The starting design is a helical minibinder of 89 residues, modelled with its third and fourth helices lying across the loops of a pentapeptide repeat-containing protein from Chloroflexota. Every structure here is computed rather than measured, and so is every effect, which comes from comparing how favorable the predicted interfaces look.

The target: MAHQDHLYILKKGTTYWNQWRQANPHIKPDLSQADLRGADLKQINFSQVNLRFANLISATLNNAILKGANLSLASLHSASLQMADLSGADLSAADLRETDLRQANLSFANLTAADLTRADIRDANVTNANFDGTILENVRRHKGLRNFFRRDD

The starting binder: DDEEIEKEKKFLEELFELLKQDFDDITDEQLDDLLEKAPNDWFRTLFEFIKDFIQEYKATKDEEIIERIYFLAKVLLLKYLEKIKKKNQ

Predicted starting complex, target first:
């Protein structure tokens, strides 16, 4: 369950949140189970934030910093994550259907059992990401992307 | 091996029977009992996610969580069916 103080700070807007993060670098915010549907979170600093079970359906997270964030079991259906830094994030069992992940950094991310159906990962960095059991049905990608995925083709 | 495949089959049968219940009626004891029967780490990991979603549904009553539960059960079933298909080739 999200820490109410952290949710209150977030509701003041991304600029206020980012300033608070900069002033409090040792706090690991808890936004677990937060309802952030459709939120405008462009450029937000969510590094190492607990977003487990968060509802981010249709949220805009372009250029967000999500490095090492816990997004396990989160709902990100139709979210935009263009150019987001998801390096080392835990996205296990996350709903990433129809996400826009173009140019996102997913290096070292845990995508175990995540659903990327119809996601767009063109130009994403997937180096050392864990795709065990990940659903990749109709994922948009470039032909030059190495075959890191265990796909039947 | 055949013993592991039979355990996977039995686990899946119990899982889908459990999921026929109203999720509010599924007890922690039922979930823990089935988790102990997981035949391997893959089944254990995915069922732990299913257990977490069931607990979240019971806490929030968010109907969208039901879809996530059935999705993960399907992932387990598909992995099992792929194993059976390859063994029979």
């Amino acid at each position: 369950m999200a820490h109410q103080d952290h949710l209150y700070i977030l509701k003041k807007g991304t600029t206020y949140w980012n300033q608070w993060r900069q002033a409090n670098p040792h706090i690991k915010p808890d936004l677990s189970q937060a309802d952030l549907r459709g939120a405008d979170l462009k450029q937000i600093n969510f590094s190492q934030v607990n977003l487990r079970f968060a509802n981010l359906i249709s949220a805009t997270l372009n250029n967000a910093i999500l490095k090492g964030a816990n997004l396990s079991l989160a709902s990100l259906h139709s979210a935009s994550l263009q150019m987001a830094d998801l390096s080392g994030a835990d996205l296990s069992a996350a709903d990433l259907r129809e996400t826009d992940l173009r140019q996102a950094n997913l290096s070292f991310a845990n995508l175990t059992a995540a659903d990327l159906t119809r996601a767009d990962i063109r130009d994403a960095n997937v180096t050392n990401a864990n795709f065990d059991g990940t659903i990749l049905e109709n994922v948009r990608r470039h032909k030059g992307l190495r075959n890191f995925f265990r796909r039947d083709d | 091996d055949d013993e592991e495949i039979e355990k996977e089959k039995k686990f899946l049968e119990e899982l889908f029977e459990l999921l026929k219940q109203d999720f509010d009626d599924i007890t922690d004891e039922q979930l823990d009992d089935l988790l102990e029967k997981a035949p391997n780490d893959w089944f254990r990991t995915l069922f732990e996610f299913i257990k977490d979603f069931i607990q979240e549904y019971k806490a929030t009553k968010d109907e969208e969580i039901i879809e996530r539960i059935y999705f993960l059960a399907k992932v387990l079933l598909l992995k099992y069916l792929e194993k059976i298909k390859k063994k029979n080739q």

From the binder's third helix, Trp42, Leu46, Phe49, Asp52, Phe53 and Glu56 meet the target, while the fourth helix adds Glu67, Arg68, Phe71 and Val75. Both chains happen to have a Phe53. Each round changes the working design, meaning the best one so far, and is judged against it.

What happens when the binder takes Arg68→Leu and Val75→Glu together? The pair is predicted to weaken binding greatly. Arg68 had hydrogen-bonded to the target's Ser75 and the backbone of its Ala74 and Ala93, while Val75 rested against target Ile135. Leucine cannot make those bonds, and glutamate puts a charge by a greasy surface. Either could be responsible, and the variant has no reliable placement to inspect.

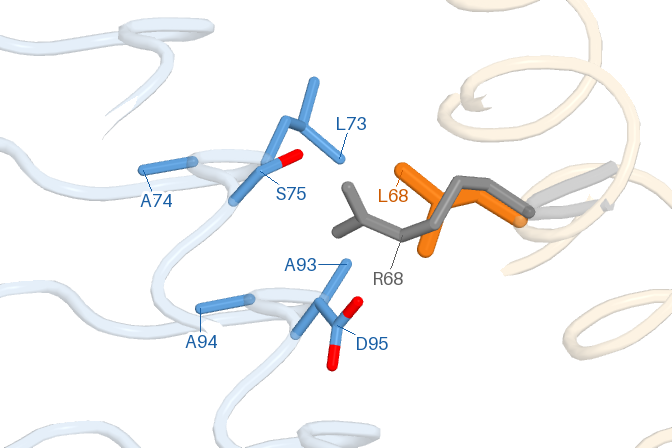
Arg68→Leu laid onto the earlier pose, with the old side chain gray, the new one orange and target residues, including Ala74, Ser75 and Ala93, blue. Throughout, dashed lines are the polar contacts of just the one model drawn; the text goes by what most predictions agree on, which may be fewer bonds.

How does Asp52→Glu fare? Predicted binding is essentially unchanged. Both acids form a salt bridge with the target's Arg52 and lean on its Phe53 and Leu73, so the extra carbon seems to fit without adding anything. The working design keeps aspartate.

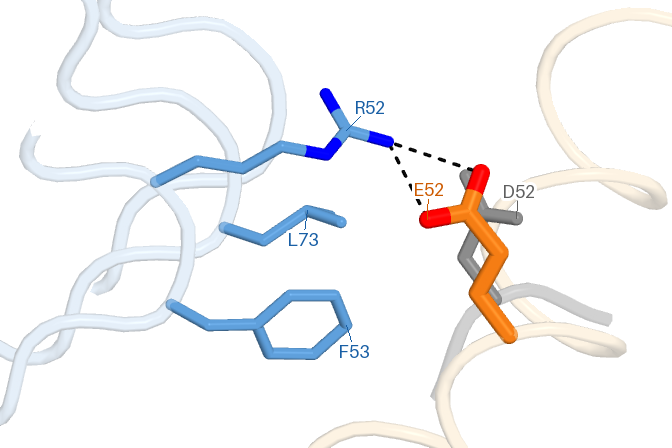
Asp52→Glu beside target Arg52, Phe53 and Leu73.

What about Phe49→Leu with Phe53→Leu in the binder's third helix? This is predicted to weaken binding. The ring at 49 had covered target Leu73, Ser92 and Ala93, and the ring at 53 met target Phe53 and Leu73. Leucine is hydrophobic too, but probably offers too little surface at one or both sites. How this variant sits is uncertain.

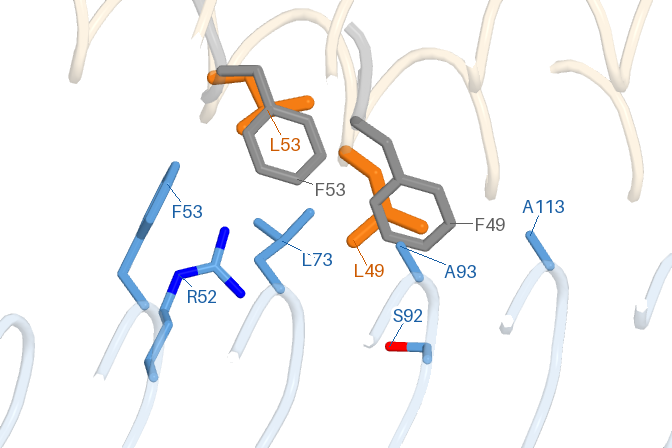
Phe49→Leu and Phe53→Leu near target Phe53, Leu73, Ser92 and Ala93.

What does Trp42→His do? It is predicted to weaken binding sharply. Tryptophan had spread over the target's Thr112, Asp132 and Gly133. A smaller, more polar ring may be a poor cover for that patch, though no dependable complex emerges to confirm it.

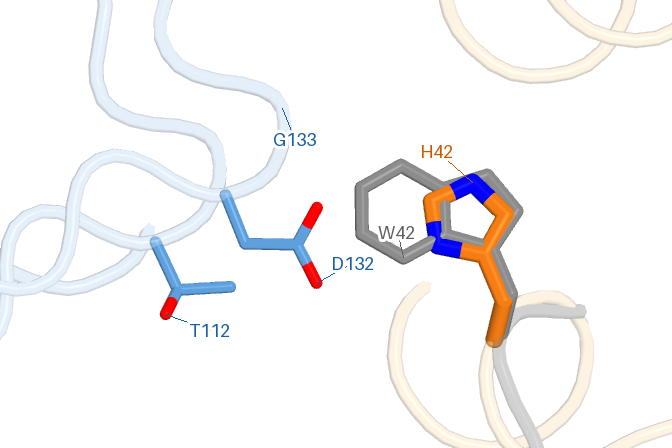
Trp42→His overlaid on the earlier pose, with target Thr112, Asp132 and Gly133.

And Arg68→Tyr, on its own? Much weaker binding is predicted, with no convincing docked position. Arginine's flexible chain ends in a group that can donate hydrogen bonds in several directions, which suits the backbone oxygens of target Ala74 and Ala93. A hydroxyl on a rigid ring is unlikely to reproduce that.

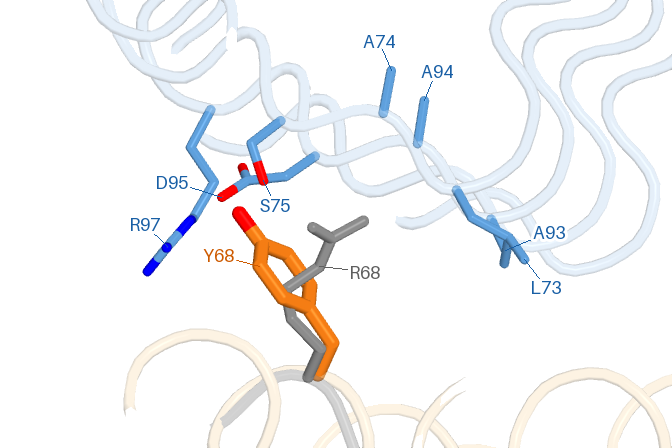
Arg68→Tyr set on the earlier pose, among target Ala74, Ser75, Ala93 and Asp95.

What comes of reversing a charge with Glu67→Arg? The substitution is predicted to strengthen binding greatly, and it enters the working design. Glu67 had paired with target Arg97. Arg67 pairs with target Asp95 instead, and the binder's Glu64 takes over the salt bridge to Arg97. Each of these binder residues also ends up near a like charge, but engaging both the acid and the base on the target apparently outweighs the repulsion.

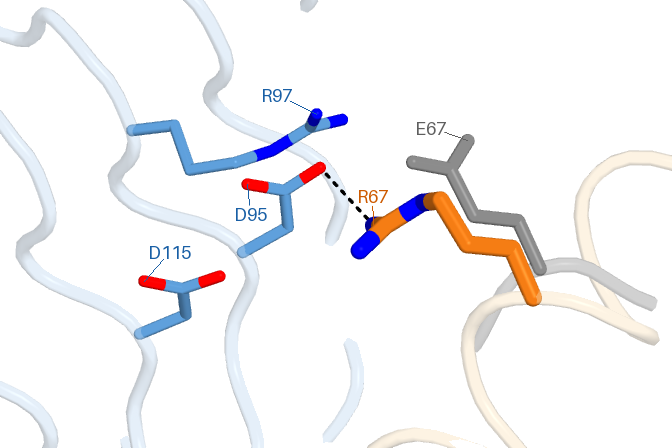
Glu67→Arg with target Asp95, Arg97 and Asp115.

With Arg67 in place, how do Phe49→Asp and Glu56→Phe fare? Together they are predicted to weaken binding severely. The first puts a small acid where a ring lay on target Leu73 and Ala93, and the second gives up a hydrogen bond to target Gln33. Burying a charge is usually costly, but with the variant's position unresolved, this round cannot divide the blame.

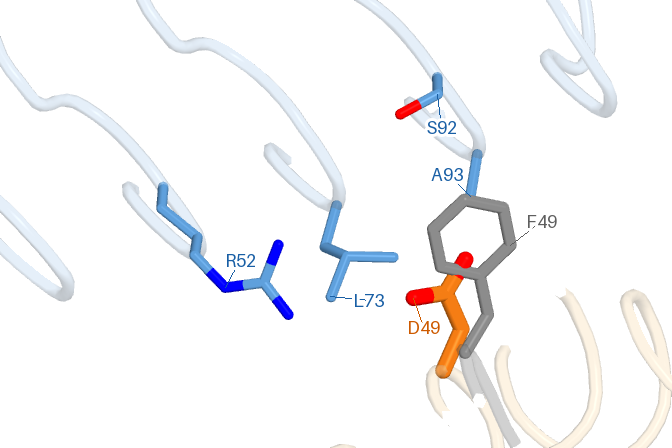
Phe49→Asp near target Leu73, Ser92 and Ala93.

What is the effect of Arg68→His? Predicted binding weakens by a wide margin. In the working design, Arg68 bonds to the backbone of target Leu73 as well as to its earlier partners. Histidine can donate hydrogen bonds but is probably too short to span this site, and the variant cannot be placed with confidence.

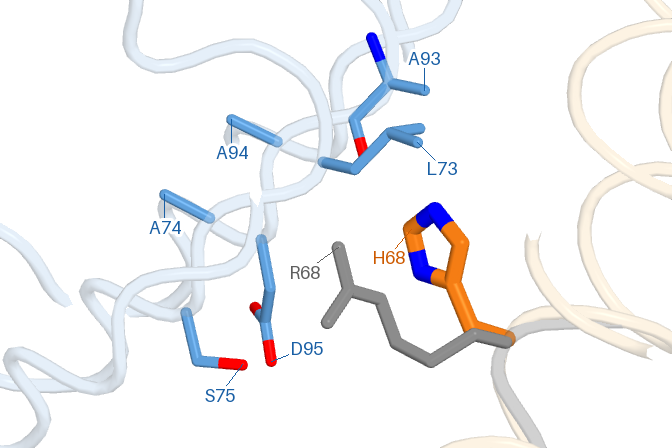
Arg68→His superimposed on the earlier pose, with target Leu73, Ala74, Ser75 and Ala93.

Suppose Trp42→Arg comes with Leu72→Trp? The combination is predicted to weaken binding heavily and yields no trustworthy arrangement. It replaces the aromatic cover on target Thr112, Asp132 and Gly133, and adds bulk where Leu72 only grazed target Ala93 and Ala113. Lost packing, crowding or both could be at work.

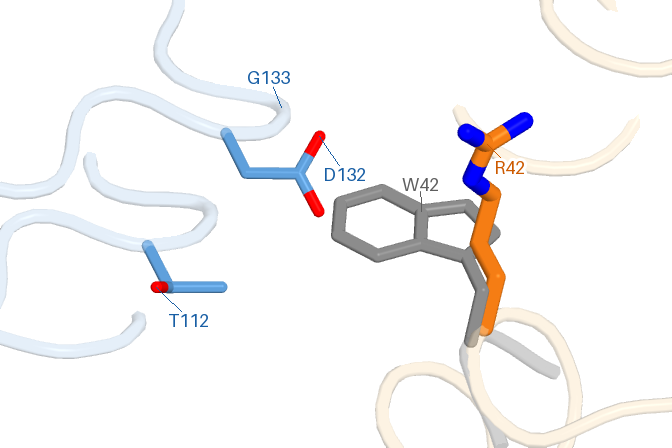
Trp42→Arg beside target Thr112, Asp132 and Gly133.

Where does Trp42→Phe lead? It is predicted to strengthen binding and is carried forward. Phenylalanine touches the same target residues, Thr112, Asp132 and Gly133, so the contacts alone do not explain the gain. Read alongside the histidine result, it suggests that a smaller ring suits this patch provided it is nonpolar.

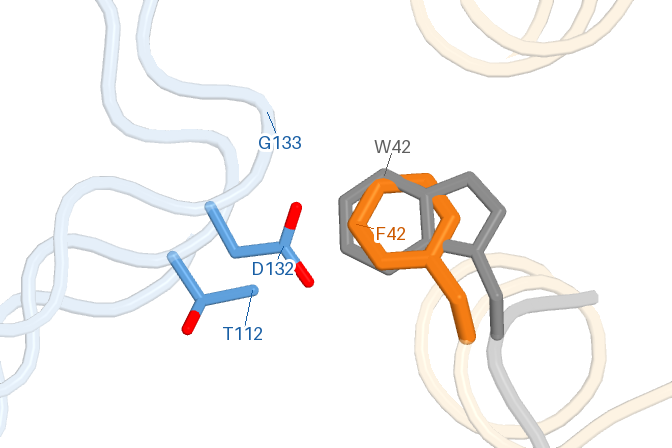
Trp42→Phe against target Thr112, Asp132 and Gly133.

What if Leu46→Val is paired with Glu56→Phe? Stronger binding is predicted, and both join the working design. Val46 only brushes target Ala113, which leucine had pressed against. Phe56 loses the hydrogen bond to target Gln33 but lies against that residue and target Phe53. Elsewhere, the binder's Phe71 gains contact with target Ala114, and its Leu72 with target Ala93. The new ring may improve packing, or the smaller valine may let the helices settle, but neither can be credited alone.

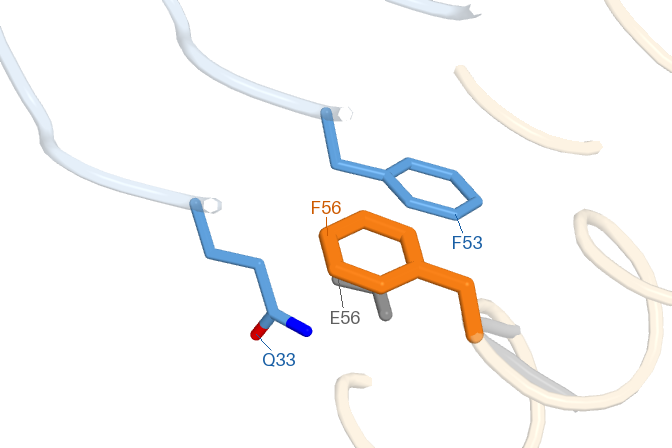
Glu56→Phe with target Gln33 and Phe53.

How does the binder respond to Phe53→Trp? This substitution is predicted to weaken binding. Tryptophan still meets target Phe53 and Leu73, but binder Asp52 loses touch with that leucine, binder Phe71 leaves target Ala114, and the salt bridge from binder Glu64 to target Arg97 breaks. The larger ring seems to nudge the rest of the interface out of position.

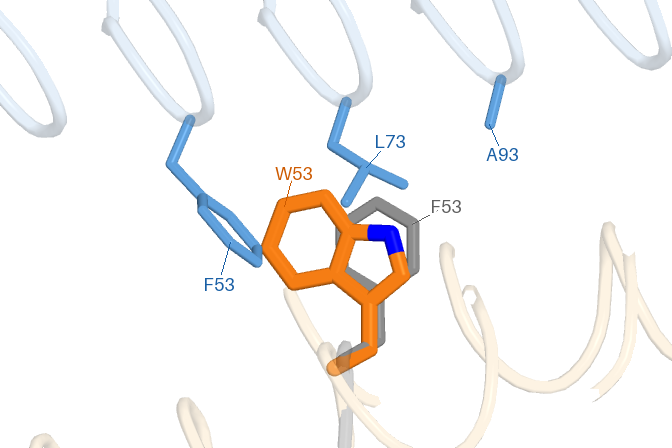
The binder's Phe53→Trp near target Phe53, Leu73 and Ala93.

What follows from Phe42→Asp? Binding is predicted to weaken. The ring, which in the current working design rests on target Asp132 and Gly133, gives way to a carboxylate close to that same aspartate. Lost packing and repulsion between the acids are both plausible causes.

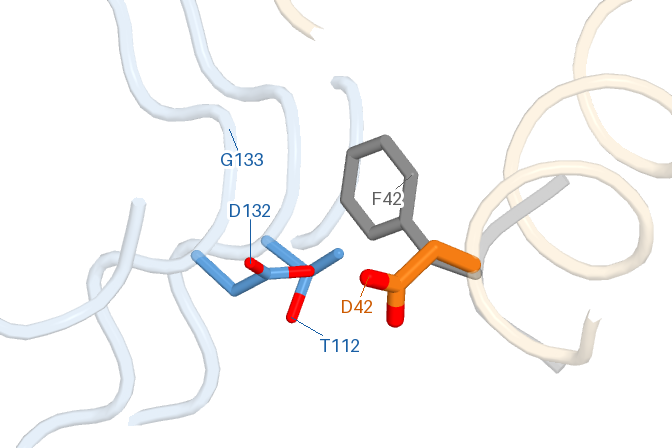
Phe42→Asp beside target Thr112, Asp132 and Gly133.

How about Phe49→Thr? It is predicted to weaken binding substantially. Threonine still reaches target Leu73 but no longer its neighbors Ser92 and Ala93, and the binder's Asp52 slips off target Phe53 and Leu73. With position 49 changed alone, it appears that the ring both fills its own site and steadies the contacts nearby.

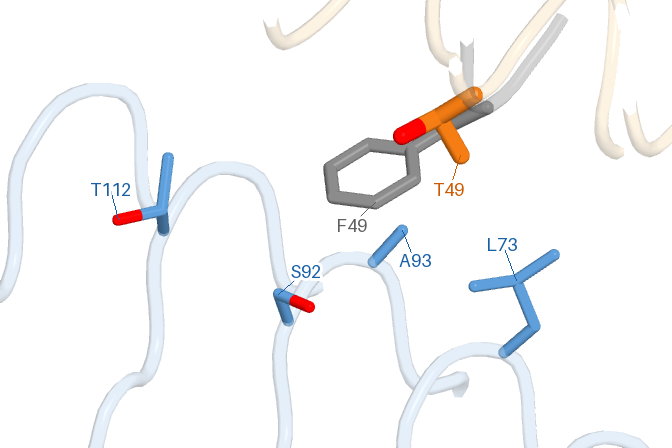
Phe49→Thr with target Leu73, Ser92 and Ala93.

What does Phe56→Leu bring? Predicted binding stays about level, so Phe56 remains. Leucine keeps the contact with target Phe53 and drops the one with target Gln33. Binder Phe42 and Val75 pick up target Thr112 and Ala113 respectively, while binder Asp52 loses target Leu73. Position 56 does not seem to require an aromatic ring.

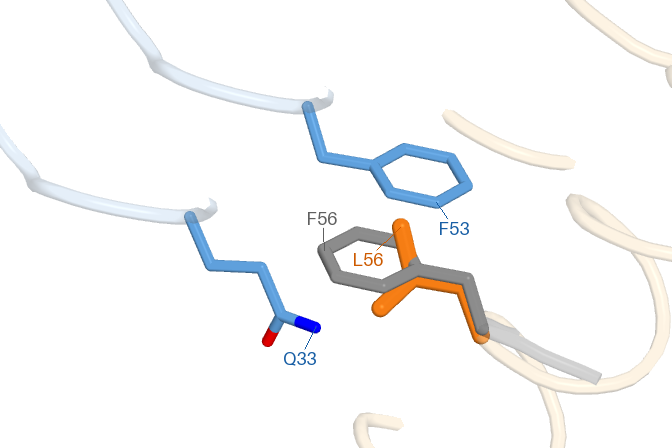
Phe56→Leu next to target Gln33 and Phe53.

How does Arg68→Tyr behave in the present working design? Once again it is predicted to weaken binding greatly, this time with contacts that can be read. Tyrosine hydrogen-bonds to target Ser75 and Asp95, but the bonds to the backbone of target Leu73, Ala74 and Ala93 are gone. Binder Glu64 also loses its salt bridge to target Arg97, and binder Val75 parts from target Gly133. The backbone bonds look like the key loss, which would fit the leucine and histidine variants too.

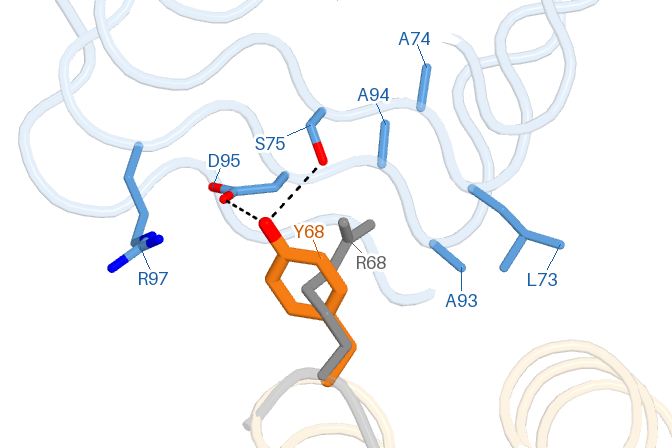
Arg68→Tyr among target Leu73, Ala74, Ser75, Ala93 and Asp95.

What do Phe49→Trp and Phe71→Arg do together? They are predicted to weaken binding markedly. Trp49 keeps the old partners and extends to target Thr112 and Ala113. Arg71 forms a salt bridge with target Asp115 and stays on target Ile135, but leaves target Ala114, while binder Phe42 comes off target Gly133. These contacts do not readily explain so large a drop. Crowding at 49 or the cost of stripping water from a charge at 71 might contribute.

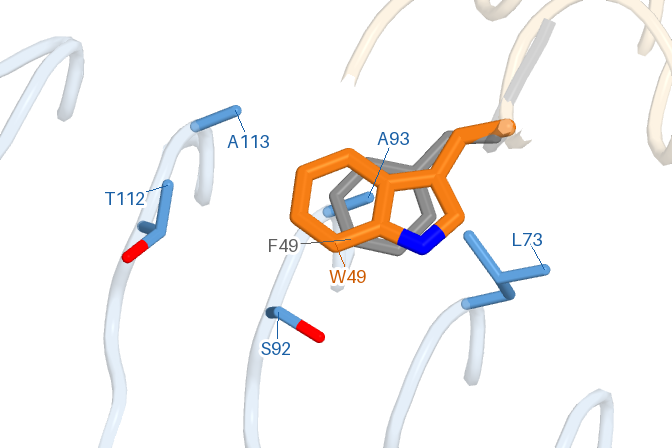
Phe49→Trp over target Leu73, Ser92, Ala93, Thr112 and Ala113.

The best design of the series carries Trp42→Phe, Leu46→Val, Glu56→Phe and Glu67→Arg. Its interface is modelled with confidence, and it is predicted to bind far more strongly than the starting design.

Its sequence: DDEEIEKEKKFLEELFELLKQDFDDITDEQLDDLLEKAPNDFFRTVFEFIKDFIQFYKATKDEEIIRRIYFLAKVLLLKYLEKIKKKNQ

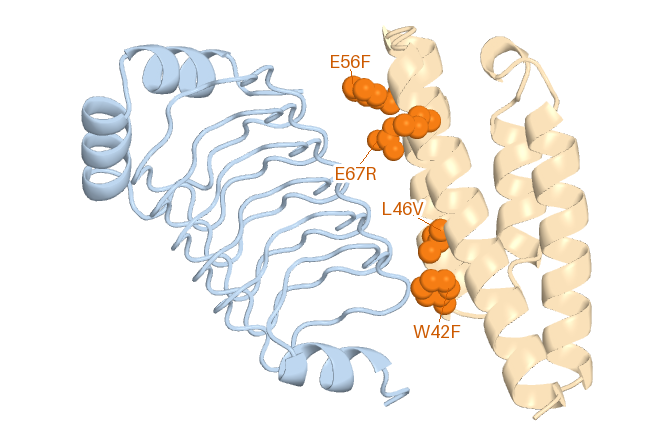
The whole final complex, with the target pale blue, the binder pale orange and the side chains that differ from the start as orange spheres.

Against this target, the predictions favor a binder with a row of hydrophobic side chains on one helix and well-placed charges on the next. On the fourth helix, position 68 wants arginine, which bonds to the target's loop backbone and Ser75. Arginine is also much preferred to glutamate at 67, where it and Glu64 complement target Asp95 and Arg97. Binder Phe71, Leu72 and Val75 add packing, and Lys79 forms a salt bridge with target Asp132, though none of these was varied alone.

On the third helix, the predictions favor phenylalanine at 42, over target Asp132 and Gly133, and at 49 and 53, around target Leu73. There is more freedom at 56, where phenylalanine or leucine can meet target Phe53, and at 52, where either acid can pair with target Arg52. The changes to avoid are replacing Arg68, putting polar or charged side chains at 42 or 49, enlarging 53 to tryptophan, and combining tryptophan at 49 with arginine at 71.